# A nanobody on the strands of a phage head-tail adaptor

A proline sits among the strand residues of this binding site, with leucine, isoleucine and valine side chains nearby. Its ring offers a small, rigid, nonpolar surface for a binder to lean on. The protein carrying it is a putative SPP1-family phage head-tail adaptor from Eubacteriales, possibly just one domain of it, and the binder was a nanobody. Every structure and outcome here is a computed prediction, and none was measured in an experiment.

Target sequence: MNPGILRHKINILTTTEGTNEAGDTILIPSVYKTVWASVSPVSGKDYLEAKKLQAELTYKFILRYTSGVTPDMQIEFKGRIFLIQDILNPLEINETIEIMAIERVIKNG

Starting nanobody: QVQLQESGGGLVQPGGSLRLSCAASGTILKYTYMGWYRQAPGKERELVASIIINDKTYYAESVEGRFTISRDNVKNTLYLQMNSLKPEDTAMYYCRDQFTDSWGQGTQVTVSS

A model of the two together, with the target as the first chain:
């Protein structure tokens, strides 16, 4: 793999517990890993239709192989939060993982 | 449960300034990912500015250099300083806890002459 294509720094987020001033347990993000990734919009029409996803909200993140990333985690990129949909290990050779994620945009709020 | 309350909107002439505030409860702004969004009539809601851990900030191209996002971790309050306002900045402005996907009710900004 050409490392020059991994041009964007992203944070992979998991959920941890914290305590607010009132003593209540709250859920807060914690950085699981910070990695370099390529970031691109999903261009496969058949994939988007099969998942009922909107192209403008769907992104593919490609990064060097790493274990422990799960679909219940989130991605932060340039201050935007993406919900993981799929995680792929092409050819099952542990060279890269490809993460498909969506950013939810709310219309007519 | 996260509760967000915006304030500071109003009517202003072009070239003027406003500071929006978003008081937060049920979350700790220091530890989460916050953003300001806006929605003009008949348009989709768009991201204006974000602030993440270590106070790193991001801006939409249309507002960069004019708007500044910040937060006061003691008051648990998010701010948007809006300078050099233009008529195209007219919109309802919302704060959002991006991690929990929680929204405030919004505050109106109108830039008119």
């Amino acid at each position: 793999m050409n490392p020059g294509i991994l041009r964007h720094k992203i944070n992979i987020l998991t959920t941890t517990e914290g305590t607010n001033e009132a003593g209540d347990t709250i859920l807060i993000p914690s950085v699981y890993k910070t990695v370099w990734a390529s970031v691109s919009p999903v261009s496969g029409k058949d994939y988007l239709e099969a998942k009922k996803l909107q192209a403008e909200l769907t992104y593919k993140f490609i990064l060097r192989y790493t274990s422990g990333v799960t679909p219940d985690m989130q991605i932060e990129f340039k201050g935007r939060i993406f919900l993981i949909q799929d995680i792929l290990n092409p050819l099952e050779i542990n060279e890269t993982i490809e993460i498909m994620a969506i950013e939810r945009v709310i219309k007519n709020g | 449960q996260v509760q967000l309350q915006e304030s500071g909107g109003g009517l202003v002439q072009p070239g003027g300034s406003l500071r929006l505030s978003c008081a937060a409860s049920g979350t700790i702004l220091k530890y989460t990912y916050m953003g300001w969004y806006r929605q003009a009539p008949g348009k989709e809601r768009e991201l204006v500015a974000s602030i993440i851990i270590n106070d790193k900030t991001y801006y939409a191209e249309s507002v960069e250099g004019r708007f500044t996002i910040s937060r006061d971790n003691v008051k648990n309050t998010l701010y948007l300083q809006m300078n050099s306002l233009k008529p195209e900045d007219t919109a309802m402005y919302y704060c959002r806890d991006q991690f929990t996907d929680s929204w405030g009710q919004g505050t109106q900004v109108t830039v008119s002459s």

Residues are numbered sequentially along each chain, without an antibody numbering scheme. The proline is target P29, and two binder aromatics met over it at the start: Y33 from CDR1 and F99 from CDR3. Binder Y58, in CDR2, lay against the target loop at K78 and G79, while framework residues reached target I106 and K107.

A script chose the substitutions, all of them in the binder. Each trial modified the incumbent, the best design so far, and was compared with it. Substitutions were carried forward only when they improved the prediction.

## The aromatics over P29 and their surroundings

Trial 1, Y33D/F99L, was predicted to bind worse than the starting design. Binder Y33 had covered target L13, P29, E76 and I81, while F99 had touched L13, T15, I28, P29 and Q74. The variant could not be placed reliably, so its contacts are unknown. Aspartate would bring a negative charge to a largely nonpolar patch beside the acidic E76, and leucine lacks a flat ring. Either could have hurt.

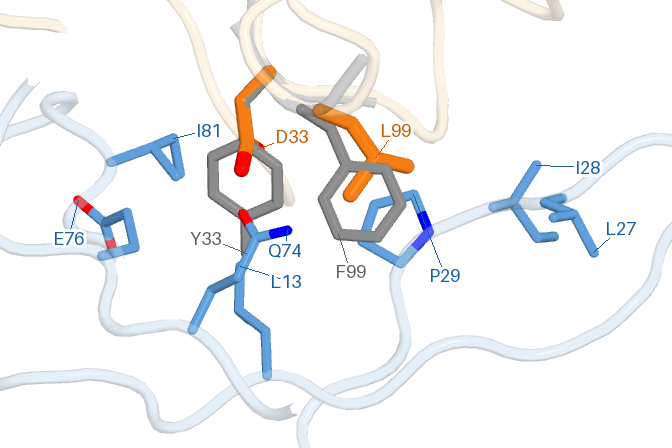
Y33D/F99L laid onto the earlier pose near target L13, P29, E76 and I81, with old side chains in gray, new ones in orange and target residues in blue. These views use one predicted model apiece and draw its polar contacts as dashes; the text follows the consensus of the predictions, so the two can differ.

With I53M/F99Y in trial 2, predicted binding was weaker. Binder I53, in CDR2, had rested on target V31, and F99 on the patch around P29, but no dependable arrangement emerged for the variant. Methionine is longer and more flexible than isoleucine. Tyrosine keeps the ring but adds a hydroxyl, which may have lacked room or a hydrogen-bonding partner.

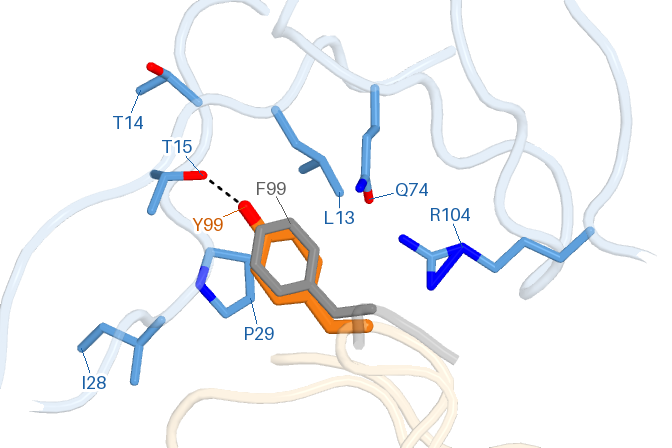
F99Y beside target L13, T15, I28, P29 and Q74.

Trial 3 introduced T27S/R96I, and the predicted effect was positive. Binder T27 in CDR1 had only grazed target I26, as R96 in CDR3 had grazed target R104. Neither replacement kept a lasting contact, although binder framework residue R45 gained a hydrogen bond to the backbone of target K107. Removing a positive charge near R104 may have helped, but the contacts offer little explanation and cannot divide the credit. This variant became the incumbent.

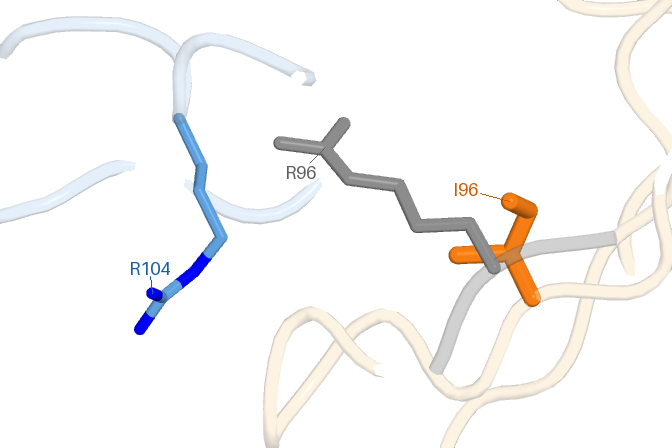
R96I with target R104.

In trial 4, I53F/F99Y was predicted to bind much worse. Binder I53 no longer held a steady contact in the incumbent, whereas F99 lay on target T15, I28, P29 and Q74 and made a backbone hydrogen bond to R104. The variant's position on the target was uncertain. Tyrosine at 99 had now failed with two different partners, which cast suspicion on its hydroxyl, although the bulkier residue at 53 could also have interfered.

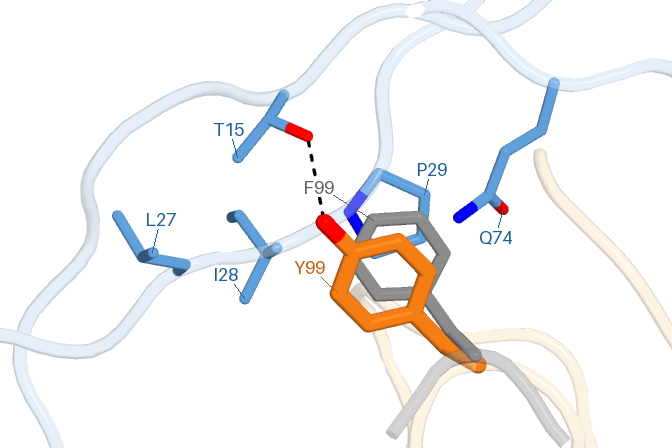
F99Y among target T15, L27, I28, P29 and Q74.

## The K78 loop and the R104 flank

Predicted binding was far weaker for T32D/Y58K in trial 5. Binder T32 in CDR1 had brushed target P29, and Y58 had lain against K78 and G79. The new complex was too uncertain to read. Glycine leaves its backbone exposed, which suits a flat ring, while a lysine at 58 would face the like charge of target K78. Aspartate at 32 also brought a charge close to the nonpolar proline.

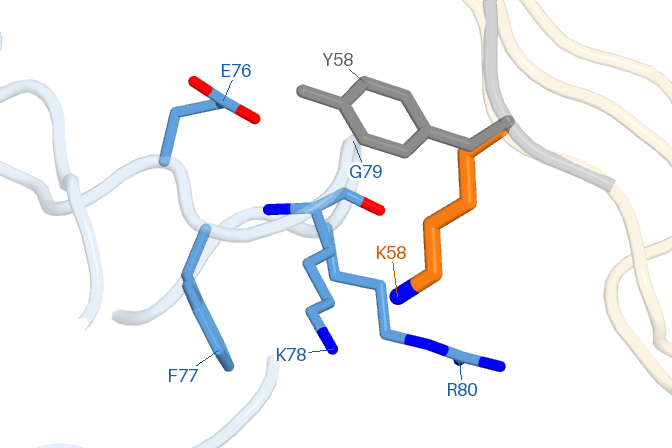
Y58K laid onto the earlier pose beside target E76, K78, G79 and R80.

Trial 6, Y58D/D101K, had a strongly negative predicted effect. It removed the same tyrosine from target K78 and G79, along with the CDR3 aspartate that had rested against target R104, and gave no trustworthy pose. Lysine at 101 may have been repelled by R104 and nearby K107. At 58, variants of either charge had now fared badly, suggesting that the ring's shape mattered more than charge, though neither was tested alone.

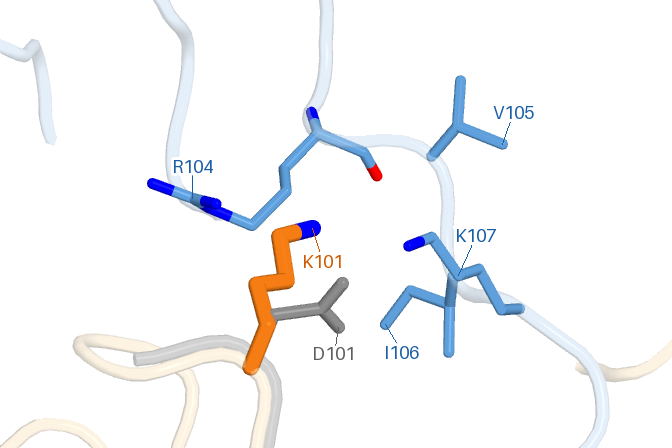
D101K laid onto the earlier pose near target R104, V105, I106 and K107.

## CDR1 and the strand around I28

The Y31H/F99L variant of trial 7 was expected to bind much worse. Binder Y31 had leaned on target I28, which F99 also touched along with T15, P29 and Q74. No convincing placement was found for the variant. Histidine is smaller and more polar than tyrosine, and leucine covers less than phenylalanine, so the pair plausibly stripped cover from the same target isoleucine.

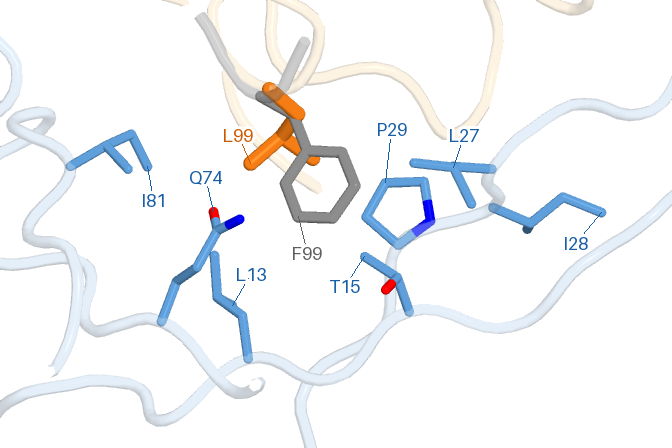
F99L near target L13, T15, I28, P29 and Q74.

For T32S/Y33G, trial 8, predicted binding was again far weaker. Binder T32 had made only a glancing contact with target P29, but Y33 had spanned L13, P29, E76 and I81. The variant did not settle into a credible pose. Serine is a modest change, whereas glycine removes the whole side chain and loosens the backbone, making the lost tyrosine the likelier cause.

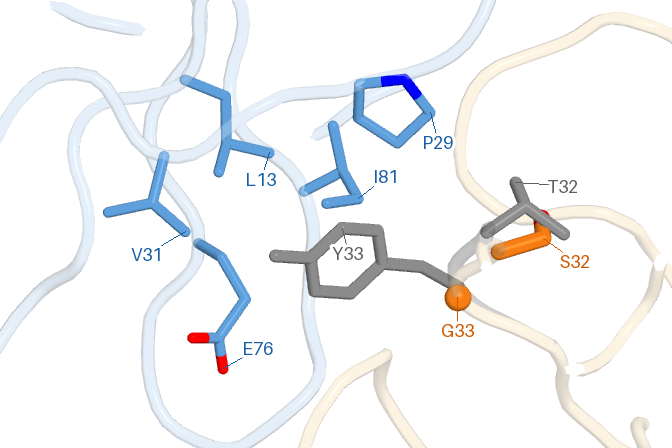
T32S/Y33G laid onto the earlier pose by target L13, P29, V31, E76 and I81.

## CDR2 beside E76

Trial 9 made the single substitution I52T, which was predicted to bind better. Binder I52 had pressed against target E76, while threonine only skimmed E76 and G79. A smaller, more polar side chain is probably an easier neighbor for a carboxylate, which favors contact with water.

The interface also adjusted elsewhere. Binder Y37, Q98 and W103 gained contact with target V105, and Y37 left I106. The hydrogen bonds from binder R45 and S50 to the backbones of target K107 and G79, respectively, disappeared. Whether the benefit was local or came from this resettling, it traced to one substitution, and T52 joined S27 and I96 in the incumbent.

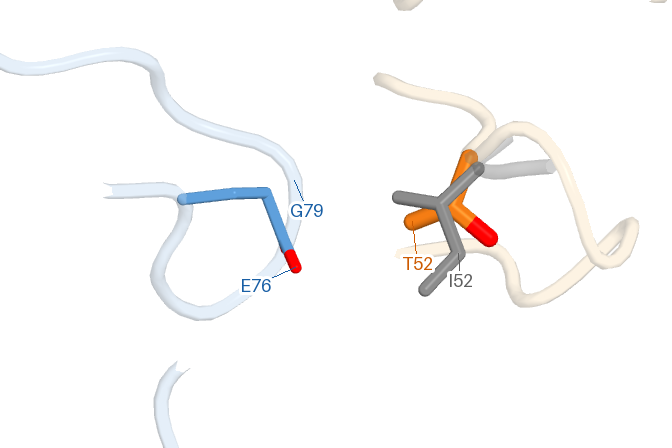
I52T beside target E76 and G79.

## CDR3 between P29 and R104

In trial 10, the predicted effect of F99V/T100R was negative. Binder V99 kept the backbone hydrogen bond to target R104 and touched P29 and I81, but lost the ring's contacts with T15, I28 and Q74. Binder T100 had only just reached R104, whereas R100 lay on target L27 and hydrogen-bonded to its backbone. Binder D101 also gained a salt bridge with R104, and S50 recovered its bond to G79. These polar gains apparently could not make up for the smaller footprint at 99.

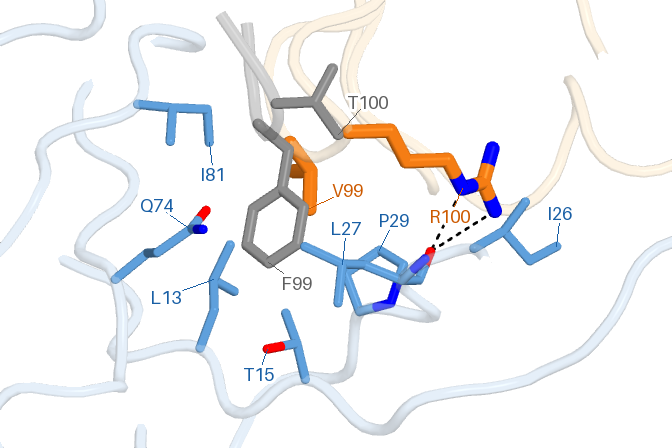
F99V/T100R with target T15, L27, P29, Q74 and I81.

Trial 11 paired F99L/D101N, and predicted binding was weaker. Like valine, leucine touched target P29 and I81 while missing T15, I28 and Q74, and this time the backbone bond to R104 went too. Binder D101 had contacted target R104 and hydrogen-bonded to N108, whereas N101 rested on I106. Binder Y31 lost target I28, although S50 gained a bond to the backbone of K78. Both aliphatic replacements at 99 thus seemed unable to reach across the patch as the ring did.

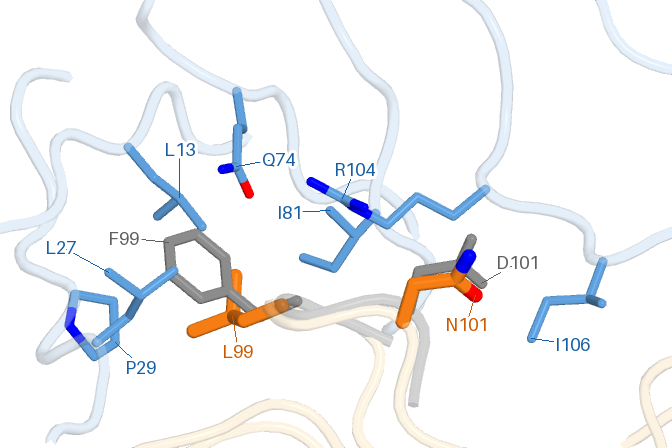
F99L/D101N near target P29, Q74, I81, R104 and I106.

With I96R/D101F in trial 12, the nanobody was predicted to bind better. Binder I96 had sat against target V105, while the restored arginine hydrogen-bonded to the backbone of R104. At 101, phenylalanine gave up the aspartate's bond to target N108, kept contact with R104 and reached I81 and L83. Two aliphatic side chains and the long stem of an arginine make a natural bed for an aromatic ring.

Binder S50 also gained a bond to the target K78 backbone. In exchange, binder Y58 lost target G79, and Q98 lost both its I81 contact and its backbone bond to R104. Both substitutions entered the incumbent, with their separate contributions unresolved.

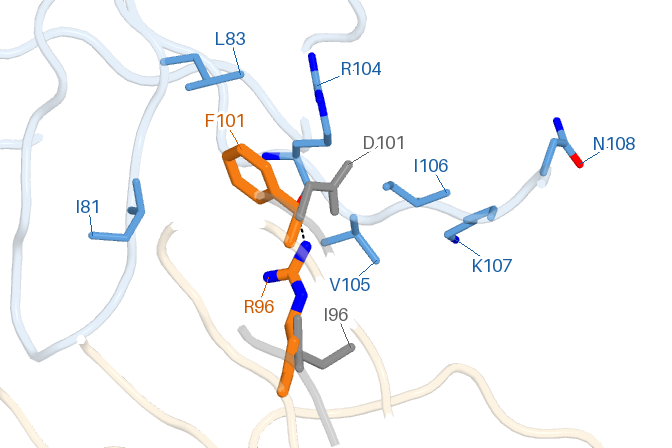
I96R/D101F with target I81, L83, R104, V105 and N108.

Trial 13, G26L/R96K, was predicted to bind far worse. Binder G26 in CDR1 had lightly touched target N20 and I26, and R96 had bonded to the R104 backbone. Neither new side chain held a contact, the nanobody shifted, and binder I28 lost target N20. Lysine keeps the charge but lacks arginine's reach and hydrogen-bonding geometry. Since an earlier incumbent had managed with isoleucine at 96, however, replacing the flexible glycine may have mattered as much.

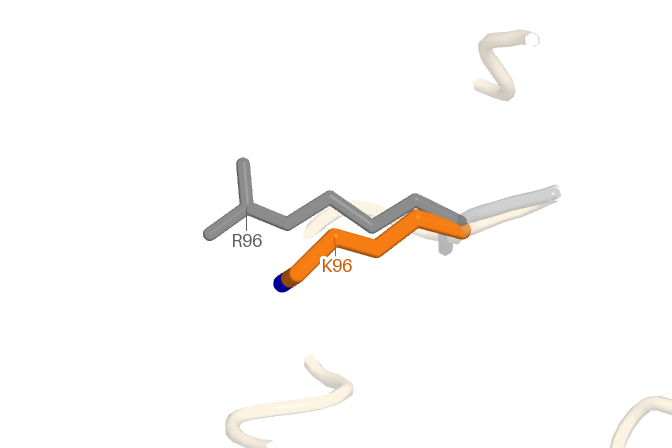
R96K, with the old binder laid onto the new pose and no target residue close enough to draw.

## Across the interface, from CDR1 to CDR3

Y33P/Y58H, in trial 14, had a large negative predicted effect. Binder Y33 had still covered target L13, P29, E76 and I81, and Y58 had rested on K78. The variant's placement was unreliable. Proline cannot span the same surface and constrains the backbone, while histidine offers a smaller, more polar ring. The result fitted the earlier losses at both positions without separating them.

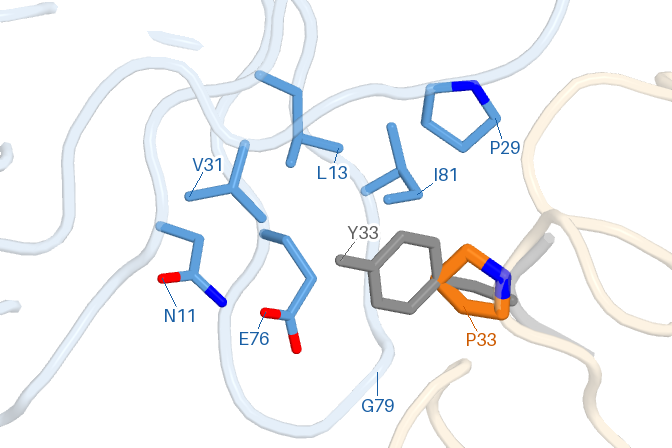
Y33P laid onto the earlier pose near target L13, P29, E76 and I81.

Trial 15 tested T52I/F101D, and predicted binding was much weaker. Binder I52 pressed on target E76 again, and D101 touched R104 without reaching I81 or L83. Binder R96 and S50 lost their bonds to the target backbone, and L47 left target R80. Binder Y37 and R45 gained contact with target I106, and R45 bonded to the K107 backbone again, without rescuing the prediction. The arginine at 96 was still present, so its bond seems to have depended on the surrounding residues.

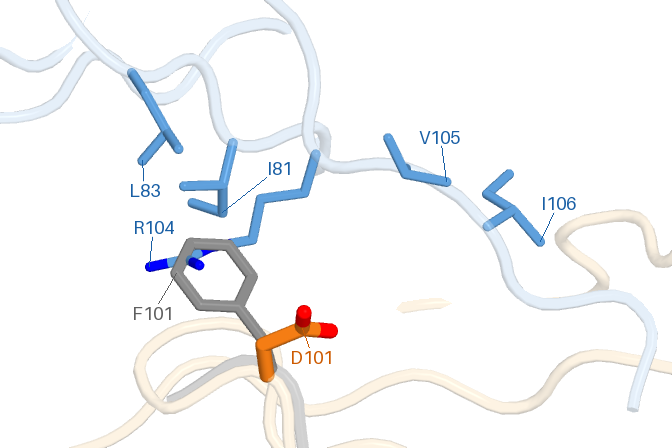
F101D with target I81, L83, R104 and I106.

The I53P/F101D variant in trial 16 was also expected to bind much worse. Proline lost the faint contact that binder I53 had made with target V31. Binder D101 kept R104 and formed a salt bridge with target K107, but again left I81 and L83 behind. Binder I28 lost target N20 and S50 lost K78 and G79, while binder T32, Y58 and Q98 picked up target P29, G79 and I81, respectively. Two poor results sharing F101D suggested that nonpolar cover was worth more here than a salt bridge, though both included a second substitution.

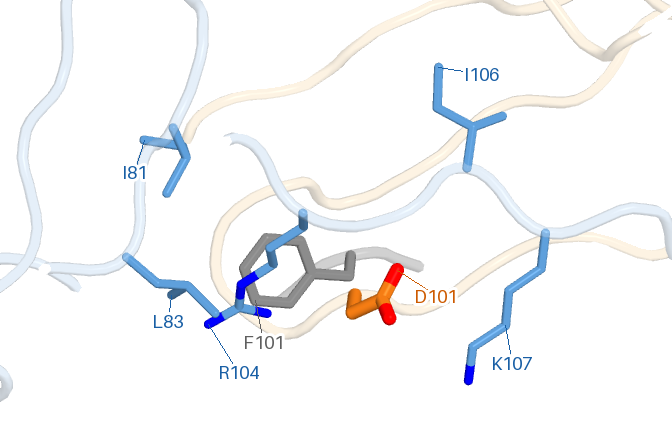
F101D near target I81, L83, R104 and K107.

In trial 17, F99H alone made predicted binding far weaker. Binder F99 had stretched across target T15, L27, I28, P29 and Q74, and the histidine variant could not be positioned with confidence. This isolated position 99 as sensitive. Together with the leucine, valine and tyrosine variants, it suggested that the patch favors a broad ring with no polar atoms.

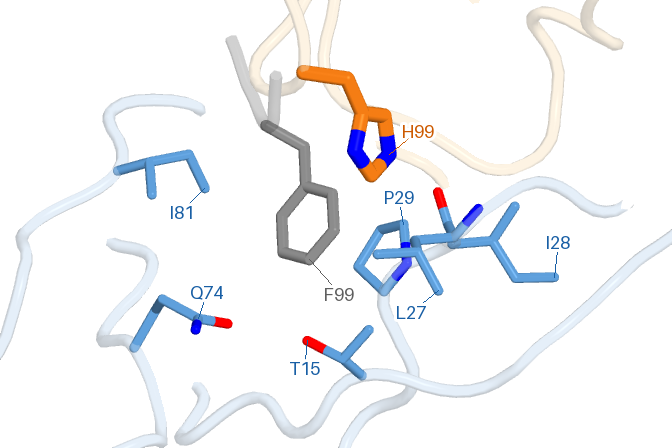
F99H laid onto the earlier pose among target T15, L27, I28, P29 and Q74.

## The whole interface

The best design was the one from trial 12, carrying T27S/I52T/D101F relative to the start, with position 96 back at arginine. It was predicted to bind far better than the starting nanobody, and its modelled interface was moderately confident.

Final nanobody: QVQLQESGGGLVQPGGSLRLSCAASGSILKYTYMGWYRQAPGKERELVASITINDKTYYAESVEGRFTISRDNVKNTLYLQMNSLKPEDTAMYYCRDQFTFSWGQGTQVTVSS

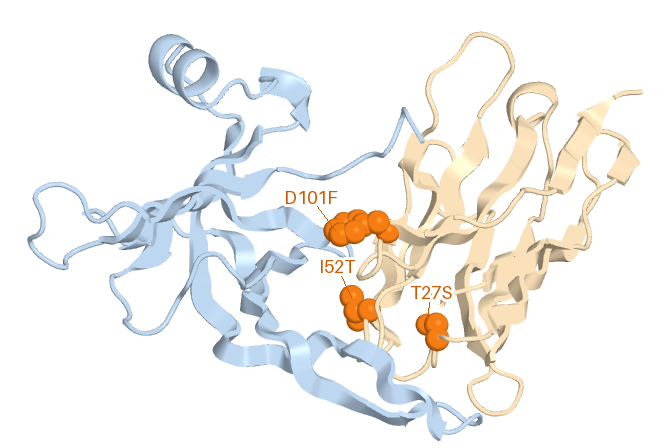
The final complex, with the target in pale blue, the binder in pale orange and side chains that differ from the start as orange spheres.

The predictions favor aromatic cover across this target's strands. The clearest case is phenylalanine at binder 99, over target I28 and P29. Tyrosine at 33, spanning target L13, P29, E76 and I81, and phenylalanine at 101, on I81, L83 and R104, are supported by paired substitutions, as are the flanking tyrosines at 31 on target I28 and at 58 on K78.

Around those rings, the predictions favor threonine over isoleucine at binder 52, beside target E76. The best design also hydrogen-bonded to the target backbone, through binder S50 to K78, Q98 to G79 and R96 to R104, with the arginine's value apparently depending on its neighbors. What the predictions disfavor is shrinking the rings, adding polarity at 99, or trading an aromatic contact for a charge, even one that can form a salt bridge.